Scientist: The target is the C-terminal domain-containing protein of a Streptomyces alpha-1,4-glucan:maltose-1-phosphate maltosyltransferase, and the binder is a nanobody.

Target: MRDLHFHHADKDEVIVYSKRSGSNTVLVVANLDPHHTQEATVSLDMPQLGLDWHESVPVCDLLTGETYHWGRANYVRLEPGRRPAHVFSVLRPSTPQIGGSPTT

Starting nanobody: QVQLQESGGGLVQAGGSLRLSCTASGRTISTFDMGWFRQAPGKDREFVAAIYAFSGRTDNAGSVKGRFTISRDNAKNTVYLQMNSLKPEDTAVYYCAALDVSRRRPSSEPDYWGQGTQVTVSS

Predicted structure:
Amino acid sequence: MRDLHFHHADKDEVIVYSKRSGSNTVLVVANLDPHHTQEATVSLDMPQLGLDWHESVPVCDLLTGETYHWGRANYVRLEPGRRPAHVFSVLRPSTPQIGGSPTT
Amino acid sequence: QVQLQESGGGLVQAGGSLRLSCTASGRTISTFDMGWFRQAPGKDREFVAAIYAFSGRTDNAGSVKGRFTISRDNAKNTVYLQMNSLKPEDTAVYYCAALDVSRRRPSSEPDYWGQGTQVTVSS
């Protein structure tokens, strides 16, 4: 099932959204200003990601392969021309679901 | 910095209601997520409910969904937990917690904790 959700950033020029399809979630963080670096706090709507308020989860930047730990409040720095966006895969703990079913 | 003080705990019969308050001092909580955790004797502390700083969105643990409601009054620098349809399993020390979402560095844990207030639900 495809779910698109928007999250908060404390800079108007930074947009944050996630798209969830089954066990796969992609989280996009983008600087919409082509001329200026933006530093922002990204505040995720944790229930929309299937997480509790206090939890954190590894995210993998699909553009660089780098992994970060993200939770409710996260720092980003987005430089136009170098790193204007992150496209993260949200790496959920695959188990412990009962039975350890591989649905990812 | 920020001090959190819970109140409103006590003894209540199963099926009853209770409202907890958590008053913050030191700073205003307008940029804070606020939440409640609880810890029963011999068990790990568990998440109960949270209210988000910007959106006002609330998040409840499954075990209390539909029964507990978190709310805030920024003018009084206070967050509330309305607990309805109480069960003996809700017996615990309830802790208020705050996360400052205006920080530039991520944190997965609340920044501030209260001292706790006892809730006892008798059968």

How do they fit together?

Colleague: Every structure and outcome here is computed, not measured. Numbering is sequential, without an antibody scheme. Binder D33, F37, F47, A50, Y52, L99 and P110 surround W53, in a target loop. Binder D33 and R57 form salt bridges with target R72 and D45, while CDR3 reaches target strand residues T41 and Y75.

Scientist: Binder P106, in CDR3, has no steady contact. Does P106H tighten or loosen the modelled complex?

Colleague: It tightens it, and this candidate becomes the parent sequence. H106 rests against target Y75, plausibly a favorable pairing of rings. Binder R104 and R105 gain hydrogen bonds to target E39 and T41, though CDR2 loses some contacts.

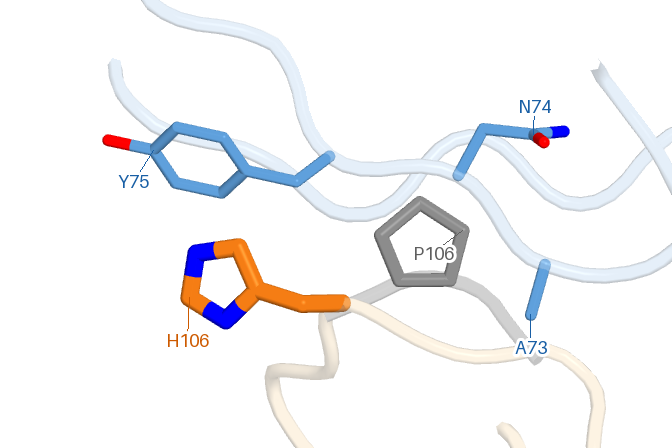
P106H beside target A73, N74 and Y75, with the old side chain gray, the new one orange and target residues blue. The close-ups each come from a single predicted structure, whose polar contacts are dashed; a bond that most other predictions lack is treated as absent in the text.

Scientist: Neighboring R105 lies against target T41 and A73, its backbone bonding to T41. What does R105K do to predicted affinity?

Colleague: Reduces it. Lysine only grazes target A73 and Y75. The charge is kept, so arginine's broad, flat tip probably matters.

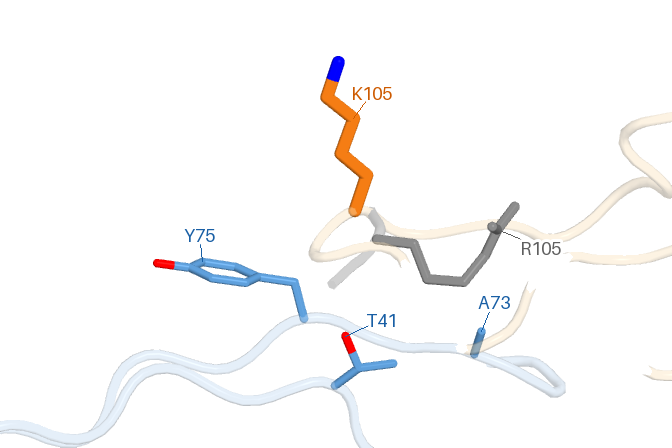
R105K beside target T41, A73 and Y75.

Scientist: CDR2's D59 bonds to target W53's backbone and touches the like-charged target D52. With D59Y and R105K, would the modelled binder hold more firmly?

Colleague: No, far less firmly. Y59 meets target P47 and D52 but lacks the backbone bond. That may explain the larger drop than with R105K alone.

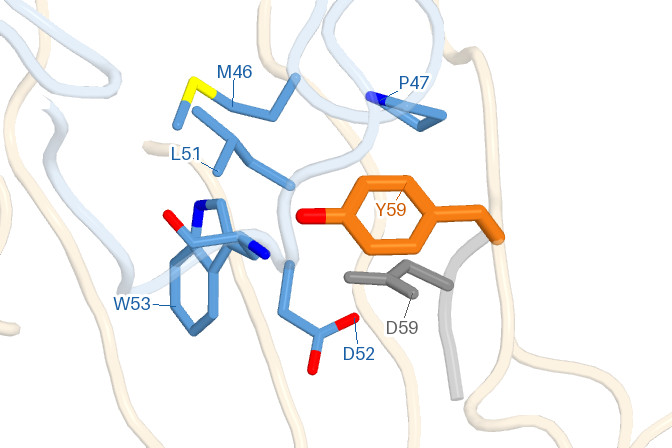
D59Y beside target P47, D52 and W53.

Scientist: In CDR3, R104 pairs with target D10 and lies along E39 to T41. Binder S108 bonds to the backbone of target R72 and A73. Do R104K and S108Y tighten the predicted complex?

Colleague: They loosen it greatly, leaving no reliable pose. Tyrosine may be too bulky for serine's place, but either substitution could be responsible.

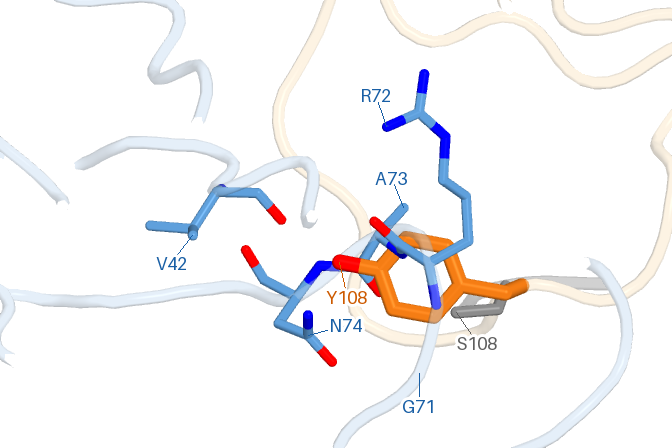
S108Y overlaid on the earlier pose, near target R72, A73 and N74.

Scientist: CDR1's D33 hydrogen-bonds to target W53 and pairs with R72. How does D33W affect computed affinity?

Colleague: It falls sharply, and the binder's placement becomes uncertain. Tryptophan removes the charge facing target R72 and probably crowds W53.

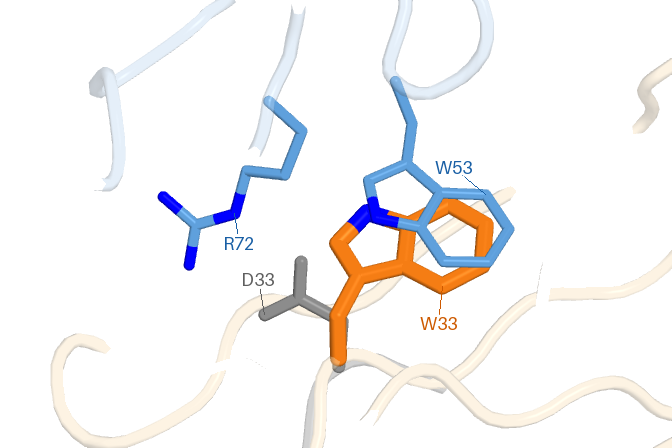
D33W overlaid on the earlier pose, near target W53 and R72.

Scientist: Binder D59 holds target W53's backbone, while CDR3's V101 brushes target S43 and R72. Would D59V with V101G give a firmer predicted hold?

Colleague: No, a much weaker one, without a dependable pose. Valine's side chain cannot hydrogen-bond, and glycine may make CDR3 floppier. Their effects are not separated.

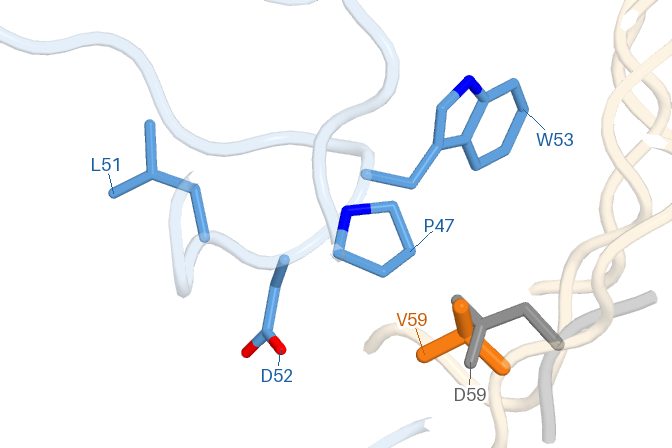
D59V beside target P47, D52 and W53.

Scientist: CDR2's F54 touches target H8, and binder H106 touches target Y75. Do F54R and H106P tighten or loosen the modelled complex?

Colleague: They loosen it severely, and no trustworthy arrangement emerges. Restoring proline presumably gives up histidine's benefit, and the arginine might be repelled by target R72.

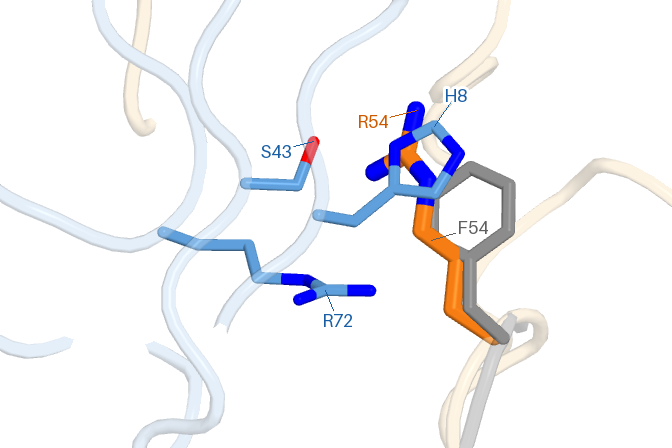
F54R overlaid on the earlier pose, near target H8, S43 and R72.

Scientist: CDR2's R57 pairs with target D45 and leans on P47. What does R57Q do to expected affinity?

Colleague: Leaves it about the same, so the parent sequence stays. Glutamine keeps the contact with target P47, suggesting that the lost salt bridge contributes little.

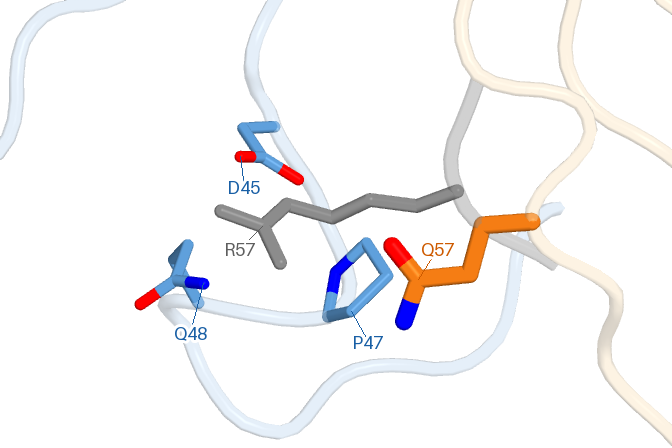
R57Q beside target D45, P47 and Q48.

Scientist: CDR1's G35 grazes target W53, and CDR2's Y52 nestles among target M46, P47, W53 and R72. Would G35Q with Y52K strengthen the modelled grip?

Colleague: No, it weakens greatly, with no clear pose. Lysine replaces an aromatic ring with positive charge near target R72, and glutamine may crowd W53. Either could disrupt the fit.

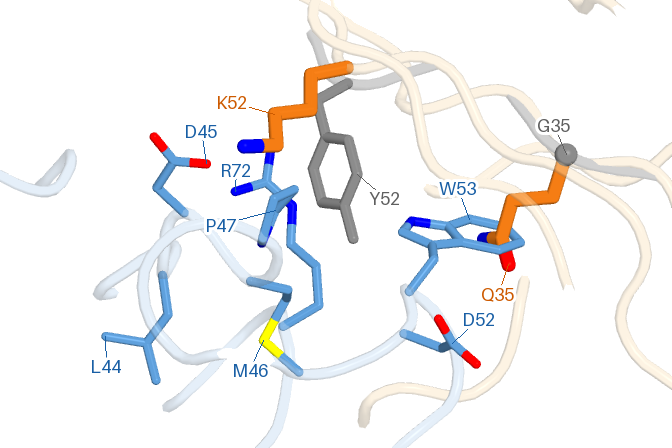
Y52K and G35Q overlaid on the earlier pose, near target M46, P47, W53 and R72.

Scientist: Binder S108 bonds to the backbone of target R72 and A73. Does S108R alone tighten the computed complex?

Colleague: It loosens it considerably. Arginine reaches instead to target S56, H69 and W70, while binder R104 switches its salt bridge from target D10 to E39. The long side chain seems to disturb a loop that little serine holds close to the target.

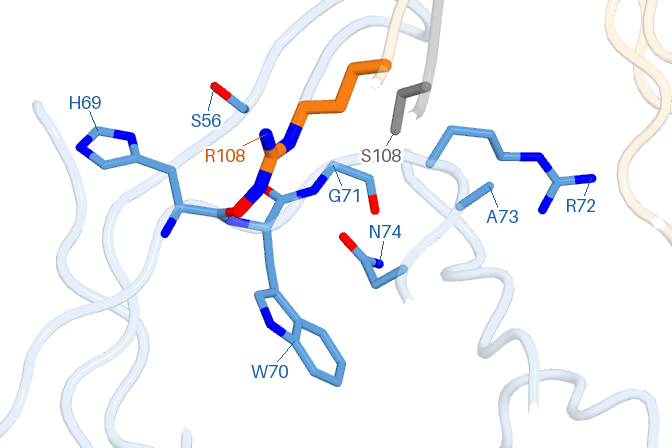
S108R among target S56, H69, W70, R72 and A73.

Scientist: Binder D33 and Y52 both contact target W53 and R72. What do D33S and Y52P do to predicted affinity?

Colleague: Reduce it steeply, leaving the docking unresolved. The charge and the ring disappear together, which probably dismantles the cradle for target W53.

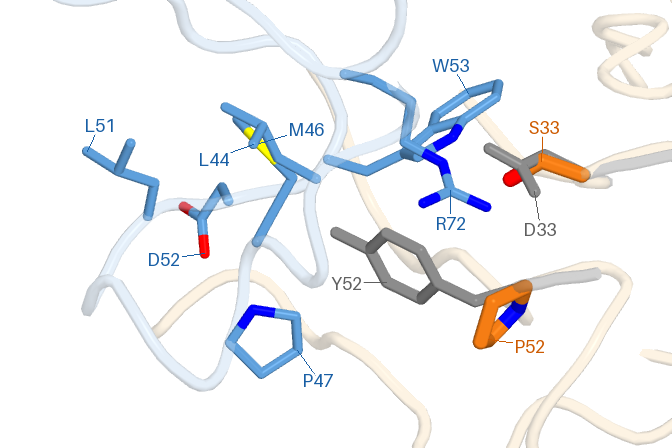
Y52P and D33S overlaid on the earlier pose, near target P47, W53 and R72.

Scientist: Binder D33 engages target R72's side chain, and binder S108 its backbone. Would D33F with S108P hold more firmly in the model?

Colleague: No, far less firmly, and no pose is convincing. Neither new side chain can supply the old polar bonds, a likely cause, though their shares are unknown.

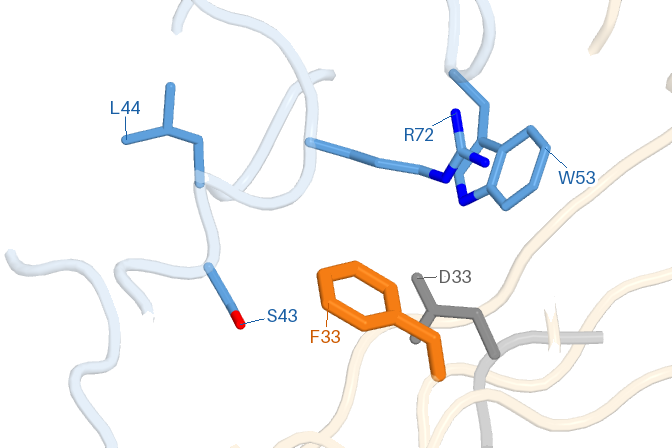
D33F beside target S43, W53 and R72.

Scientist: Binder R57 contacts target D45 and P47, while CDR3's S107 skims target A73. Do R57A and S107M tighten the predicted complex?

Colleague: They loosen it greatly. Alanine makes no steady contact, and methionine still only skims A73. Since R57Q tolerates losing the salt bridge, the lost P47 packing or methionine's bulk is the likelier cause.

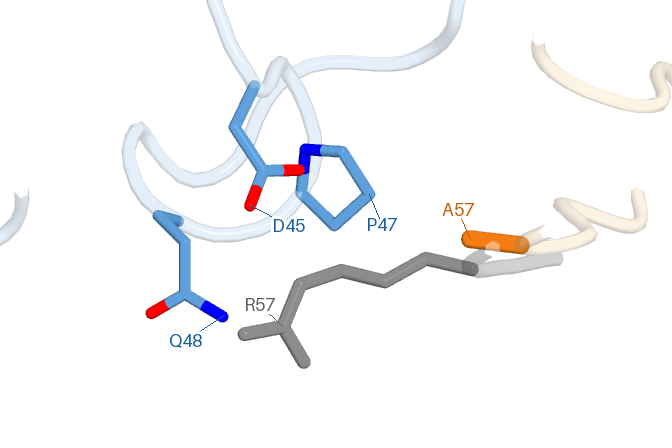
R57A beside target D45, P47 and Q48.

Scientist: Back to binder R105, against target T41 and A73. How does R105N change computed affinity?

Colleague: It drops sharply. Asparagine merely brushes target A73 and Y75. Binder H106 also loses its packing with target Y75, and binder S108 its bond to target R72. Taken with R105K, this suggests that arginine helps seat this stretch of CDR3.

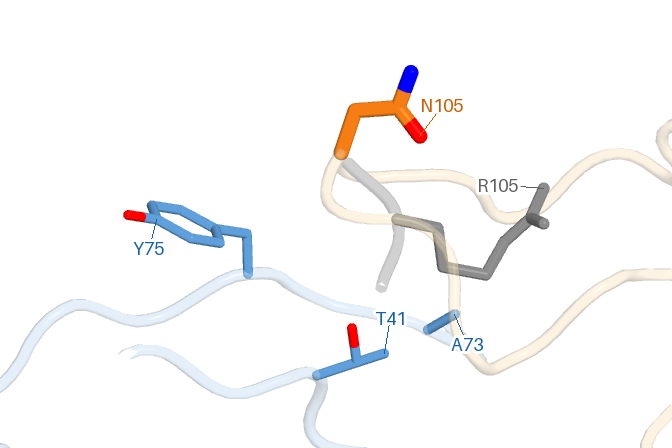
R105N beside target T41, A73 and Y75.

Scientist: Binder F54 rests on target H8, and binder V101 scarcely reaches target S43 and R72. Would F54G with V101I give a firmer modelled hold?

Colleague: Yes, firmer, and this candidate becomes the parent sequence. Isoleucine settles against target S43 and R72, while glycine has no lasting contact. The extra carbon may fill a gap, but neither substitution is tested alone.

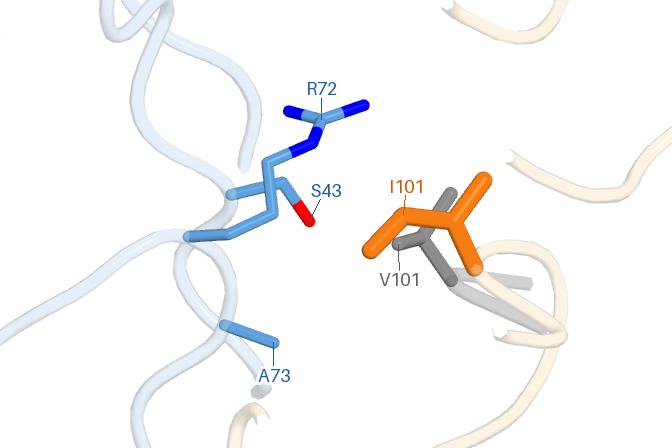
V101I beside target S43, R72 and A73.

Scientist: Binder R104 pairs with target D10, bonds to E39's backbone and lies over A40 and T41. Binder H106 meets target Y75. Do R104Y and H106V tighten or loosen the predicted complex?

Colleague: They loosen it greatly. Tyrosine touches target Y75 but replaces none of arginine's polar bonds, and valine makes no steady contact. Both losses may contribute.

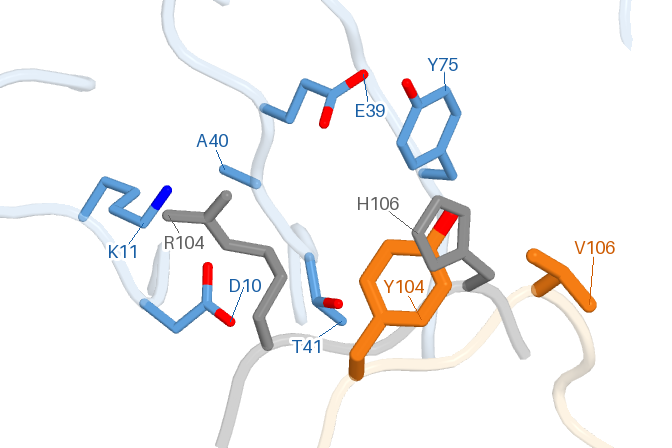
R104Y and H106V near target D10, E39, T41 and Y75.

Scientist: Which candidate is best overall?

Colleague: The one carrying P106H, F54G and V101I. Its modelled interface is confident, and it is predicted to bind far better than the start.

Final nanobody: QVQLQESGGGLVQAGGSLRLSCTASGRTISTFDMGWFRQAPGKDREFVAAIYAGSGRTDNAGSVKGRFTISRDNAKNTVYLQMNSLKPEDTAVYYCAALDISRRRHSSEPDYWGQGTQVTVSS

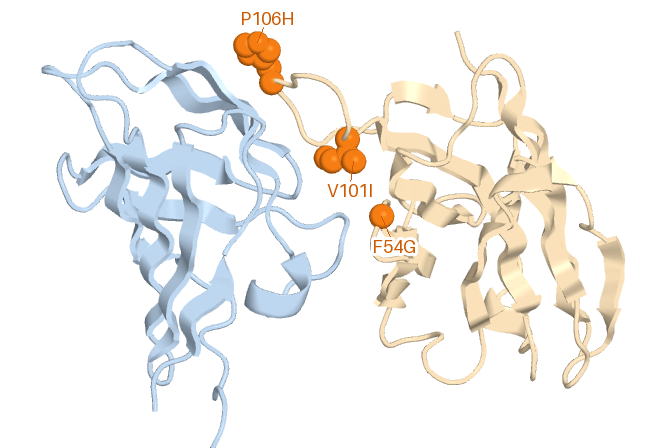
The final complex, with the target pale blue, the binder pale orange and side chains that differ from the start as orange spheres.

Scientist: What does this target want from a binder?

Colleague: The predictions favor an aromatic cradle of binder F37, F47 and Y52 around target W53, with one aspartate at binder 33 facing target R72 and another at 59 bonding to W53's backbone. Along the target strands, they favor CDR3 arginines at 104 and 105, histidine at 106 against target Y75, and a small hydrogen-bonding serine at 108. Isoleucine at binder 101 is favored together with glycine at 54, and 57 accepts arginine or glutamine, both reaching target P47. They argue against bulk at binder 33 or 108, shorter replacements for R105, and trading hydrogen bonds to the target backbone for extra packing.